Nanobody vs. a UPF0058 family protein: interface swaps, one trial at a time

The target is a UPF0058 family protein from Natrialbaceae, possibly one domain of a longer chain.

Target sequence: MKKQSLVYMHGLLVQIRNELRDCGDVPADAYGEYDERNVSPMSVHRRKGAHGEAIGLLGEGILRTIAHQRDENELEKRERPLPSRVDGWELPDQ
Starting binder, a nanobody (VHH) numbered straight along the chain: QVQLVESGGGLVQAGGSLRLSCAASGSTDNIIIEGWYRQAPGKQRELVAAIILKGLTVYADSVKGRFTLSRDNAKNTVYLQMNSLKPEDTAVYYCNVLQNGIYWGQGTQVTVSS

Here is the predicted structure of the unmutated complex.
């Protein structure tokens, strides 16, 4: 996968994490490993492997957050759309 | 909105296989995450496998090497191939989609007998 695509995916997942944090409870350890790696979408000097690892950790945190919200809020649905694009970023290739 | 139709659950002996399907219909543009979660009696729901941005696949450690997640883009359908099933895989399996909201299927029971 091209680095540009990884950086785009990384940015989108950060936006999704932020929206999920705003809308509900987050498991206590969901993003700890991601935060410890200290690699953000803006870390453009880092290798694509670092972004790949960050995406994996961030994705696992998002997936666990989704599982937690279902258990806690089964009858409740999200009313605000989640972002489907990173503002100012375009997906270079698929 | 997205509608999710799950199928493929059932009763199977240990060591056997099942294939779960989750067909998505309606407004399916810009799906971010698609996957499967499961919940056994008395336990919290857990991730089984998911595809992020139609390219990154994540598996729970307990199913790596036994379960395979795949997608048929033409049918907007996600498949979970479950091989070498164990009694501890017994659970209700839920299809999940993250798009402009979080959508869940109604669940399909998978029971693995020893």
């Amino acid at each position: 996968m091209k680095k540009q695509s990884l950086v785009y995916m990384h940015g989108l997942l950060v936006q999704i994490r932020n929206e999920l944090r705003d809308c509900g409870d987050v498991p206590a350890d969901a993003y700890g490993e991601y935060d410890e790696r200290n690699v953000s979408p803006m870390s453009v000097h880092r290798r694509k492997g670092a972004h790949g690892e960050a995406i994996g950790l961030l994705g696992e945190g998002i997936l666990r957050t989704i599982a937690h919200q279902r258990d806690e809020n089964e009858l409740e649905k999200r009313e605000r759309p989640l972002p489907s694009r990173v503002d100012g970023w375009e997906l270079p290739d698929q | 909105q997205v509608q999710l139709v799950e199928s493929g659950g059932g009763l199977v002996q240990a060591g056997g296989s099942l294939r779960l399907s989750c067909a998505a219909s309606g407004s399916t543009d810009n799906i971010i995450i698609e996957g499967w979660y499961r919940q056994a009696p008395g336990k919290q729901r857990e991730l089984v496998a998911a595809i992020i941005l139609k390219g990154l696949t994540v598996y729970a450690d307990s199913v790596k090497g036994r379960f395979t997640l795949s997608r048929d883009n033409a049918k907007n359908t996600v498949y979970l191939q479950m091989n070498s099933l164990k009694p501890e895989d017994t659970a209700v399996y839920y299809c999940n989609v993250l798009q402009n909201g979080i959508y869940w299927g109604q669940g399909t029971q998978v029971t693995v007998s020893s």

Everything below, structures and binding outcomes alike, was computed from modelled complexes of the two proteins; nothing was measured.

1. The first trial paired A50F in CDR2 with I102L in CDR3. In the parent (the best design so far, here the starting nanobody), the binder's A50 sat against target L63, and its I102 sat against target I66. The binding outcome for A50F/I102L, with the parent as the point of comparison, was predicted to be a large loss. The model gave no trustworthy placement for the variant, so there were no new contacts to read. A likely factor is size: phenylalanine is far bulkier than alanine and may not have fitted against L63. The pair can't be split, and the parent stayed.

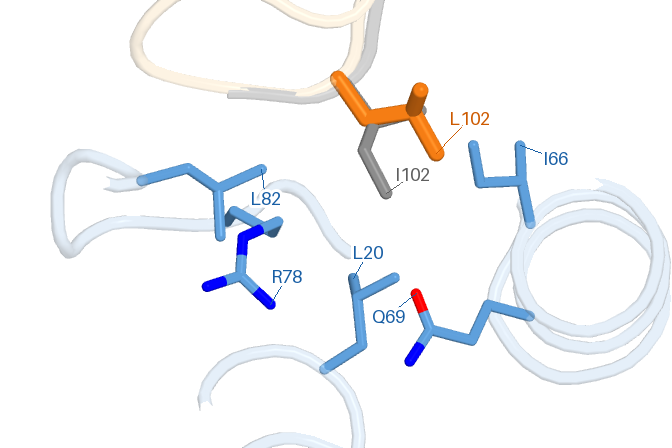
Close-up of I102L laid onto the earlier design's pose, with the old side chain gray, the new one orange and target residues L20, I66, Q69, R78 and L82 blue. The close-ups each come from a single predicted structure, whose polar contacts are dashed; the discussion ignores those that don't recur across predictions.

2. Next came L56I in CDR2 with L98I in CDR3. Binder L56 touched target I55, while L98 reached three target residues, I16, I66 and L82. When L56I/L98I was introduced into the parent, predicted binding to the target was greatly weakened. Again the model settled on no reliable pose. Both swaps kept a greasy side chain of the same size, so lost hydrophobicity is not the answer; perhaps the branching of isoleucine close to the backbone suited these spots less well. The parent was unchanged.

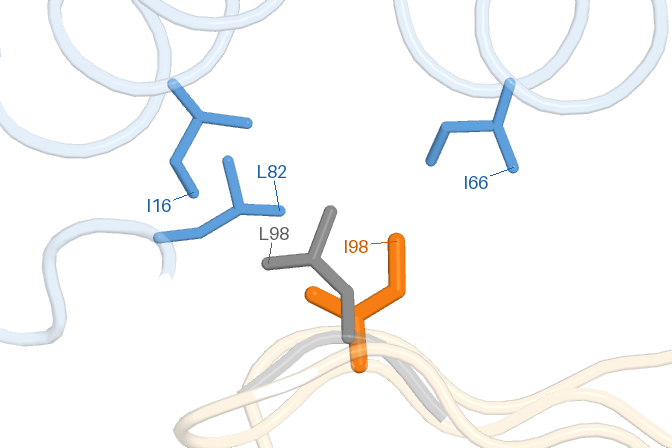
Close-up of L98I on the binder, with target residues I16, I66 and L82.

3. This trial combined I33P in CDR1 with N100G in CDR3. Binder I33 packed against target L63, and N100 shared a backbone-to-backbone H-bond with target L82. In this computational screen, I33P/N100G was predicted to weaken binding severely. No dependable pose came back, so the fate of that H-bond is unknown. Proline restricts the backbone and glycine loosens it, so one or both loops may have lost the shape they needed. Which swap did the damage can't be told, and neither was kept.

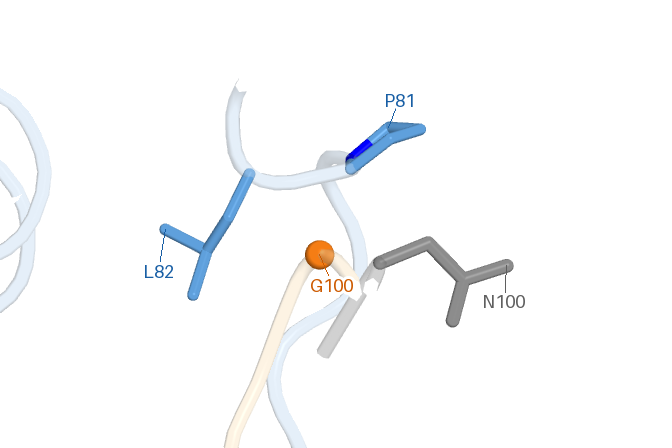
Close-up of N100G laid onto the earlier design's pose, with target residues P81 and L82.

4. Two neighbours in CDR1 changed together: I32E and I33V. In the parent, I32 rested on target I16 and I33 on target L63, both apolar contacts. My guess, going by the prediction, is that I32E/I33V weakens binding by a wide margin. The variant had no pose worth interpreting. The more drastic change was I32E, which put a negative charge where the binder had been facing a greasy isoleucine; I33V only trimmed a side chain. That makes the glutamate the likelier culprit, though the trial didn't isolate it. The parent carried on as it was.

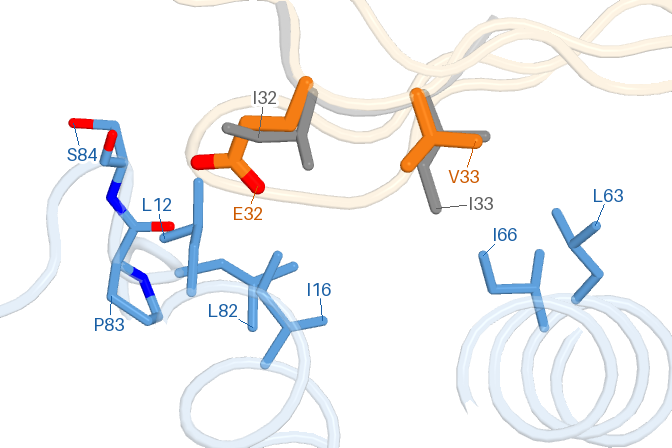
Close-up of I32E and I33V laid onto the earlier design's pose, with target residues L12, I16, L63, I66, L82, P83 and S84.

5. Both swaps here were in CDR2: I52L and V58F. Binder I52 had touched target L13 and G59, and V58 had touched only L63. Note: I52L/V58F was expected to strengthen the complex with the target, a plain gain, so both swaps went into the new parent. The modelled pose shifted. L52 now packed on L13 alone, and L56 let go of I55, but F58 spread over G56, G59, E60 and L63. The larger aromatic ring probably covered more of the target helix, though the two swaps were never tested apart.

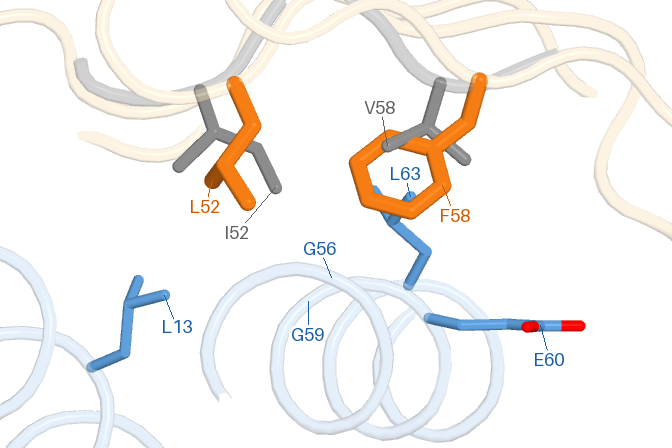
Close-up of V58F and I52L, with target residues L13, G56, G59, E60 and L63.

6. A single swap, G55V, at a CDR2 position where the parent's glycine made no steady contact with the target. G55V on the binder: predicted binding up vs. the parent, again a plain gain, and the valine was carried forward. V55 packed on target W89, L91 and P92, and the neighbouring L56 picked up M9 and I55. Because this swap stood alone, the credit is clear. A likely reason is that a small greasy side chain filled space beside an apolar stretch of the target that glycine had left uncovered.

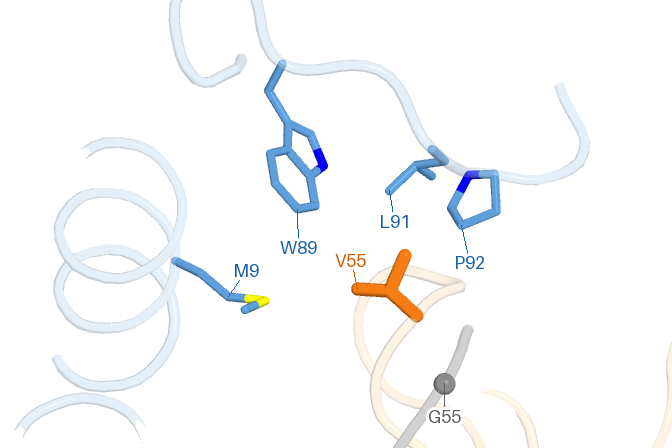
Close-up of G55V, with target residues M9, W89, L91 and P92.

7. F58M revisited CDR2 position 58, where the parent's phenylalanine covered target G56, G59, E60 and L63. The binding outcome for F58M, with the parent as the point of comparison, was predicted to be a wash. M58 touched the same four target residues, and the only listed loss was V55 slipping off L91. Methionine is also long and hydrophobic, which may be why it could stand in for the ring. With nothing gained, F58 stayed.

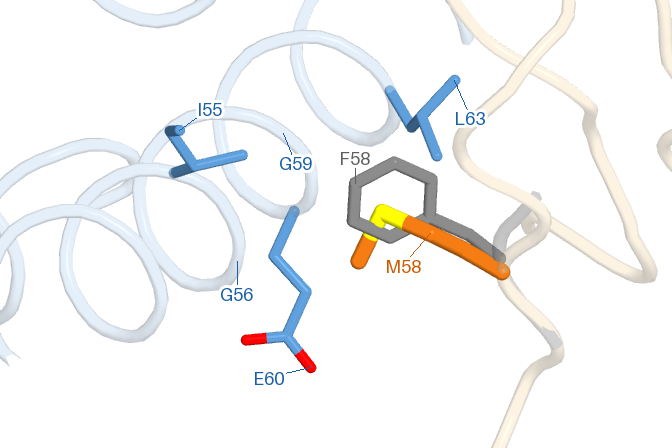
Close-up of F58M, with target residues I55, G56, G59, E60 and L63.

8. N30E in CDR1 went in with I102V in CDR3. N30 had no steady target contact, while I102 packed on target I66, Q69 and L75. When N30E/I102V was introduced into the parent, predicted binding was weakened, by a moderate amount. E30 still found no steady partner. V102 only grazed I66 and Q69 and no longer reached L75. V55 also lost L91, although Y37 gained L63. Valine is shorter than isoleucine, which fits the thinner contact, but a share for N30E can't be excluded. The parent kept both original residues.

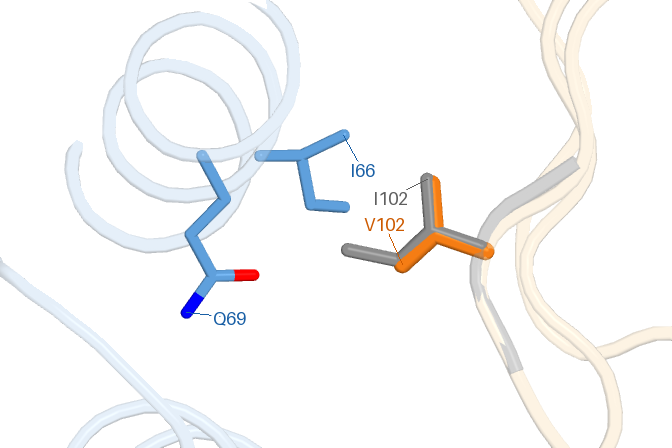
Close-up of I102V with the old binder laid onto the new pose, showing target residues I66 and Q69.

9. K54W changed another CDR2 residue; the parent's K54 lay against target L91. In this computational screen, K54W was predicted to leave binding about unchanged. The tryptophan, for all its size, made only slight contact with L91. A large aromatic side chain helps only if it finds a surface to cover, and here it seems not to have found one. The parent kept its lysine.

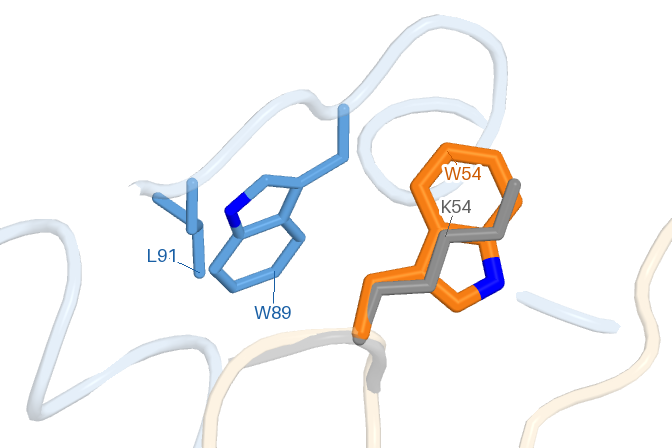
Close-up of K54W, with target residues W89 and L91.

10. L52Q in CDR2 was paired with I102V in CDR3. In the parent, L52 packed on target G59 and L63, and I102 on I66, Q69 and L75. My guess, following the prediction, is that L52Q/I102V weakens binding heavily. No reliable pose emerged, so there were no replacement contacts to compare. Glutamine would set a polar amide against L63, where a greasy side chain had been, and that is a reasonable suspect, but I102V came along with it. Neither swap was adopted.

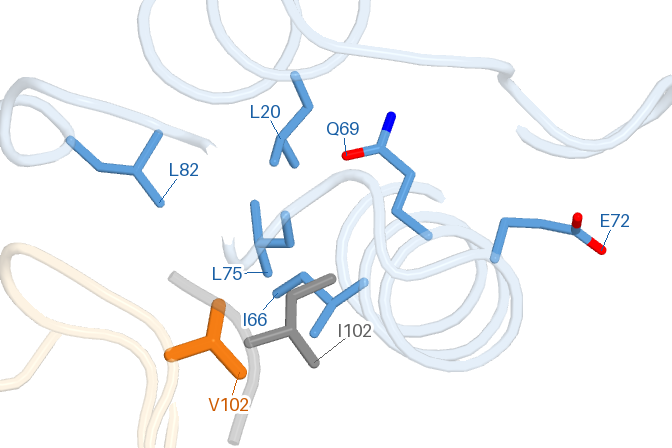
Close-up of I102V, with target residues L20, I66, Q69, E72, L75 and L82.

11. I32F in CDR1 was combined with F58I in CDR2. The parent's I32 touched target I16 and L82; its F58 covered G56, G59, E60 and L63. Note: I32F/F58I was expected to strengthen the complex with the target, a plain gain, and both swaps entered the new parent. F32 kept I16 and L82 and added L12, P83 and S84. I58 gave up only G56. Elsewhere, V55 lost L91 and L56 lost M9 and I55. The bigger aromatic side chain at 32 probably buried more apolar surface, but the pair was scored together.

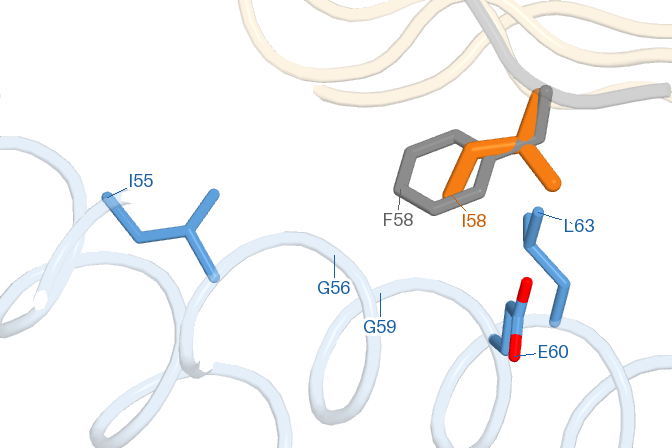
Close-up of F58I, with target residues I55, G56, G59, E60 and L63.

12. Two CDR2 swaps: L53N and I58V. L53 had packed on target M9, L12 and L13, and I58 on G59, E60 and L63. L53N/I58V on the binder: predicted binding far down vs. the parent. N53 held on to M9 alone, and V58 to L63 alone. I33 gained L63, while V55 lost P92. Asparagine is polar and sat poorly among leucines, and valine is smaller than isoleucine; both may have contributed. The parent was retained.

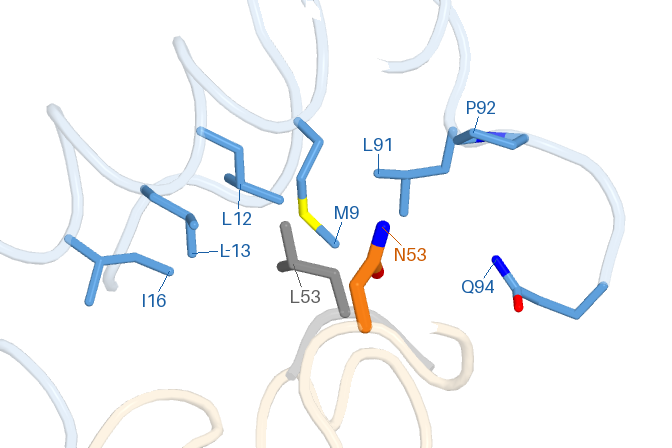
Close-up of L53N, with target residues M9, L12, L13, I16, L91, P92 and Q94.

13. F32I in CDR1 joined I102R in CDR3. F32 had packed on target L12, I16, L82, P83 and S84; I102 had packed on L20, I66, Q69 and L75. The binding outcome for F32I/I102R, with the parent as the point of comparison, was predicted to be a large loss. The pose shifted. I32 kept just I16, L98 lost L82, and R102 packed on Q69 while its side chain H-bonded to the backbone of I66. One new H-bond probably didn't repay placing a charge in a largely greasy spot, though F32I shed contacts too. Both were dropped.

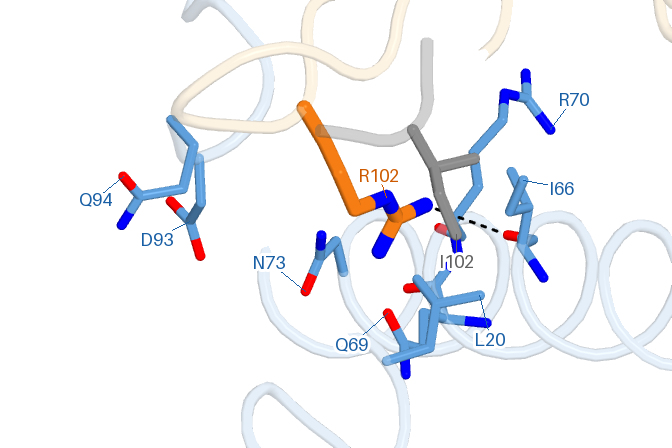
Close-up of I102R, with target residues L20, I66, Q69, R70, N73, D93 and Q94.

14. L52D stood alone. The parent's L52, in CDR2, packed on target G59 and L63. When L52D was introduced into the parent, predicted binding was greatly weakened, and the model had no confidence in where the binder sat. With a single swap, the loss belongs to this position. Aspartate is shorter than leucine and negatively charged, so it likely paid a price for leaving water to face L63. The leucine stayed.

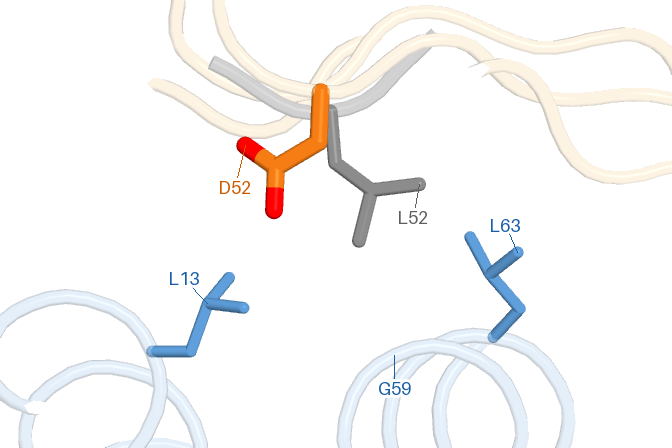
Close-up of L52D laid onto the earlier design's pose, with target residues L13, G59 and L63.

15. L56Y and I58F, both in CDR2. The parent's L56 made only slight contact with target I55, and I58 packed on G59, E60 and L63. In this computational screen, L56Y/I58F was predicted to weaken binding, moderately. Yet the contacts looked fuller: Y56 packed on M9 and I55, F58 added G56, and F32 reached W89. The one listed loss was V55 coming off P92. The contacts don't explain the result; two larger rings side by side may simply have been hard to accommodate. The parent held.

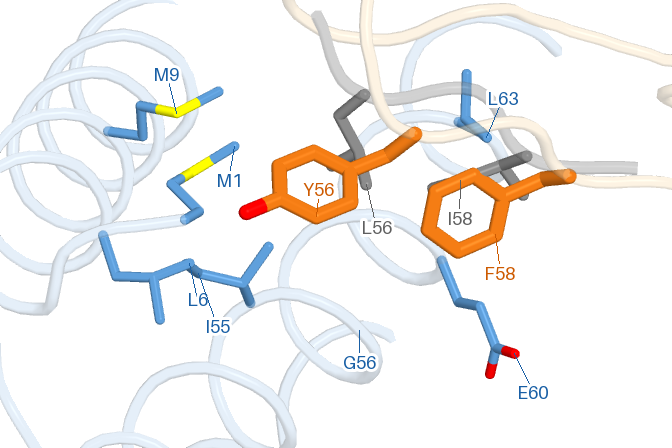
Close-up of I58F and L56Y, with target residues M1, L6, M9, I55, G56, E60 and L63.

16. A50V and L53G, again in CDR2. A50 lay against target L63, and L53 packed on M9, L12 and L13. My guess, in line with the prediction, is that A50V/L53G weakens binding by a wide margin. There was no dependable pose to inspect. Glycine has no side chain, so the packing L53 supplied would have had no replacement; A50V also added bulk next to L63. Their shares remain unknown, and the parent was left alone.

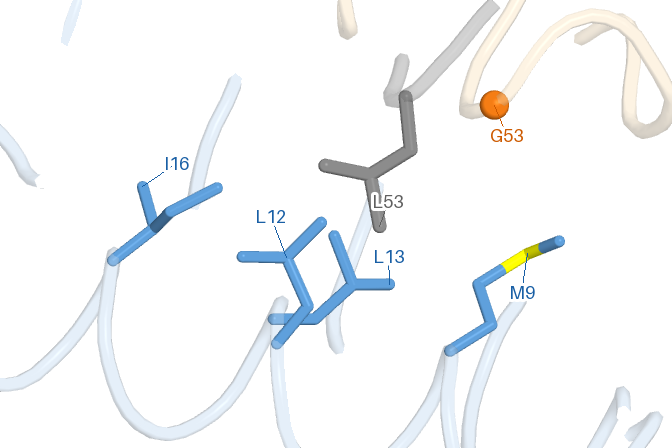
Close-up of L53G, with target residues M9, L12, L13 and I16.

17. F32S in CDR1 went with N100P in CDR3. F32 covered target L12, I16, L82, P83 and S84, while N100 only brushed R78. Note: F32S/N100P was expected to leave the complex with the target about unchanged. The pose shifted. The S32 side chain H-bonded to the backbone of P83, P100 packed on L82, L52 gained L13 and W104 gained D71, while V55 lost P92. The new contacts may have offset the lost aromatic packing. The parent kept F32 and N100.

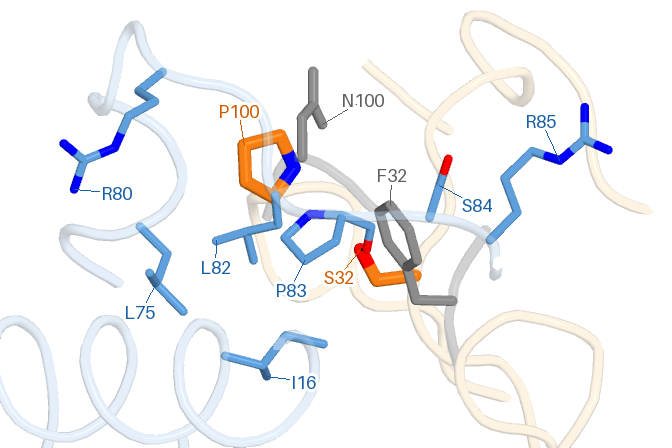
Close-up of F32S and N100P, with target residues I16, L75, R80, L82, P83, S84 and R85.

18. F32Y in CDR1 with I102V in CDR3. The parent contacts were those of F32 with target L12, I16, L82, P83 and S84, and of I102 with L20, I66, Q69 and L75. F32Y/I102V on the binder: predicted binding flat vs. the parent. Y32 turned to a different set of partners, packing on W89 and L91 with side-chain H-bonds to the backbone of V86 and W89. V102 just skimmed L20, I66 and R80, and V55 lost P92. Tyrosine's polar hydroxyl probably paid for some of what was lost. Neither swap was kept.

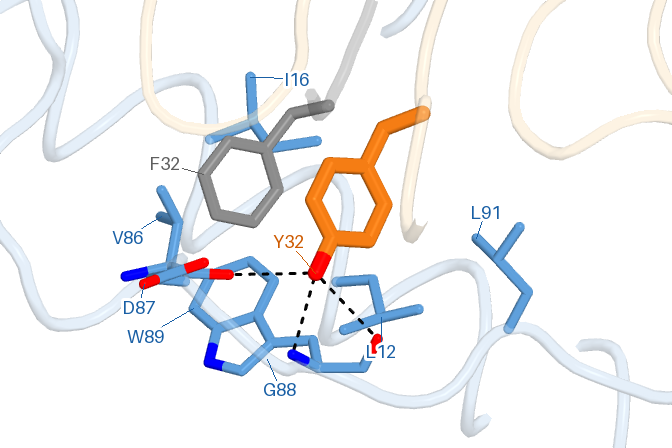
Close-up of F32Y, with target residues L12, I16, V86, D87, G88, W89 and L91.

19. G101R, a lone CDR3 swap; the parent's G101 made only marginal contact with target L75. The binding outcome for G101R, with the parent as the point of comparison, was predicted to be a wash. R101 packed on L75 and E76 and formed a salt bridge with E76. Opposite charges attract, but both also give up water to pair, which may be why the new bridge brought no net benefit. The glycine stayed.

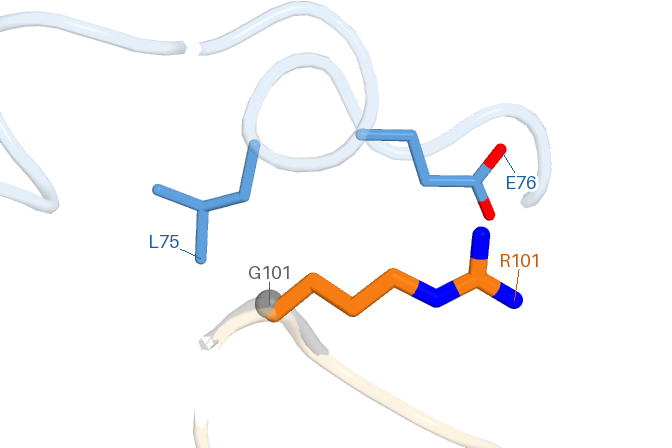
Close-up of G101R, with target residues L75 and E76.

The overall best was therefore the trial 11 design, carrying I32F, I52L, G55V and V58I relative to the start, and it was predicted to bind far better than the starting nanobody.

Final binder sequence: QVQLVESGGGLVQAGGSLRLSCAASGSTDNIFIEGWYRQAPGKQRELVAAILLKVLTIYADSVKGRFTLSRDNAKNTVYLQMNSLKPEDTAVYYCNVLQNGIYWGQGTQVTVSS

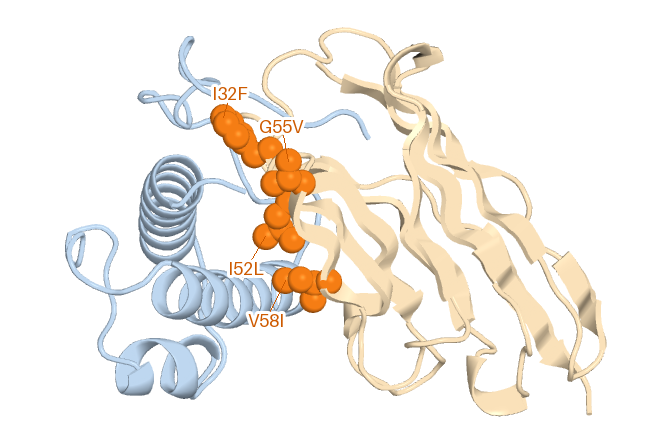
The whole final complex, with the target pale blue, the binder pale orange and the side chains that differ from the start shown as orange spheres.

So what does this target want? The predictions favor a greasy binder surface, centred on CDR2, with CDR1 and CDR3 on either side. Position 55 is the clearest lesson: valine beat glycine on its own. Position 52 wants leucine; aspartate alone was ruinous, and glutamine failed in a pair. Position 58 wants a mid-sized to large hydrophobic: phenylalanine and methionine scored alike, and isoleucine is in the best design, but every other comparison there was paired. Leucine at 53 looks important, since asparagine and glycine both appeared in heavy losses, though never alone.

At 32, phenylalanine is the favored choice, not a strict requirement: serine and tyrosine each came out level in pairs, while glutamate sat in a failing one. At 102, keep isoleucine. Leucine and arginine went with large losses, and valine ranged from level to far worse depending on its partner. Keep alanine at 50, isoleucine at 33 and leucine at 98, with the caution that those swaps were all tested in pairs. Positions 54 and 101 seem to have little to offer: a big aromatic at one and a new salt bridge at the other changed nothing. Above all, avoid putting charged or polar groups against the target's leucines and isoleucines, and don't assume that more contacts mean a better predicted binder.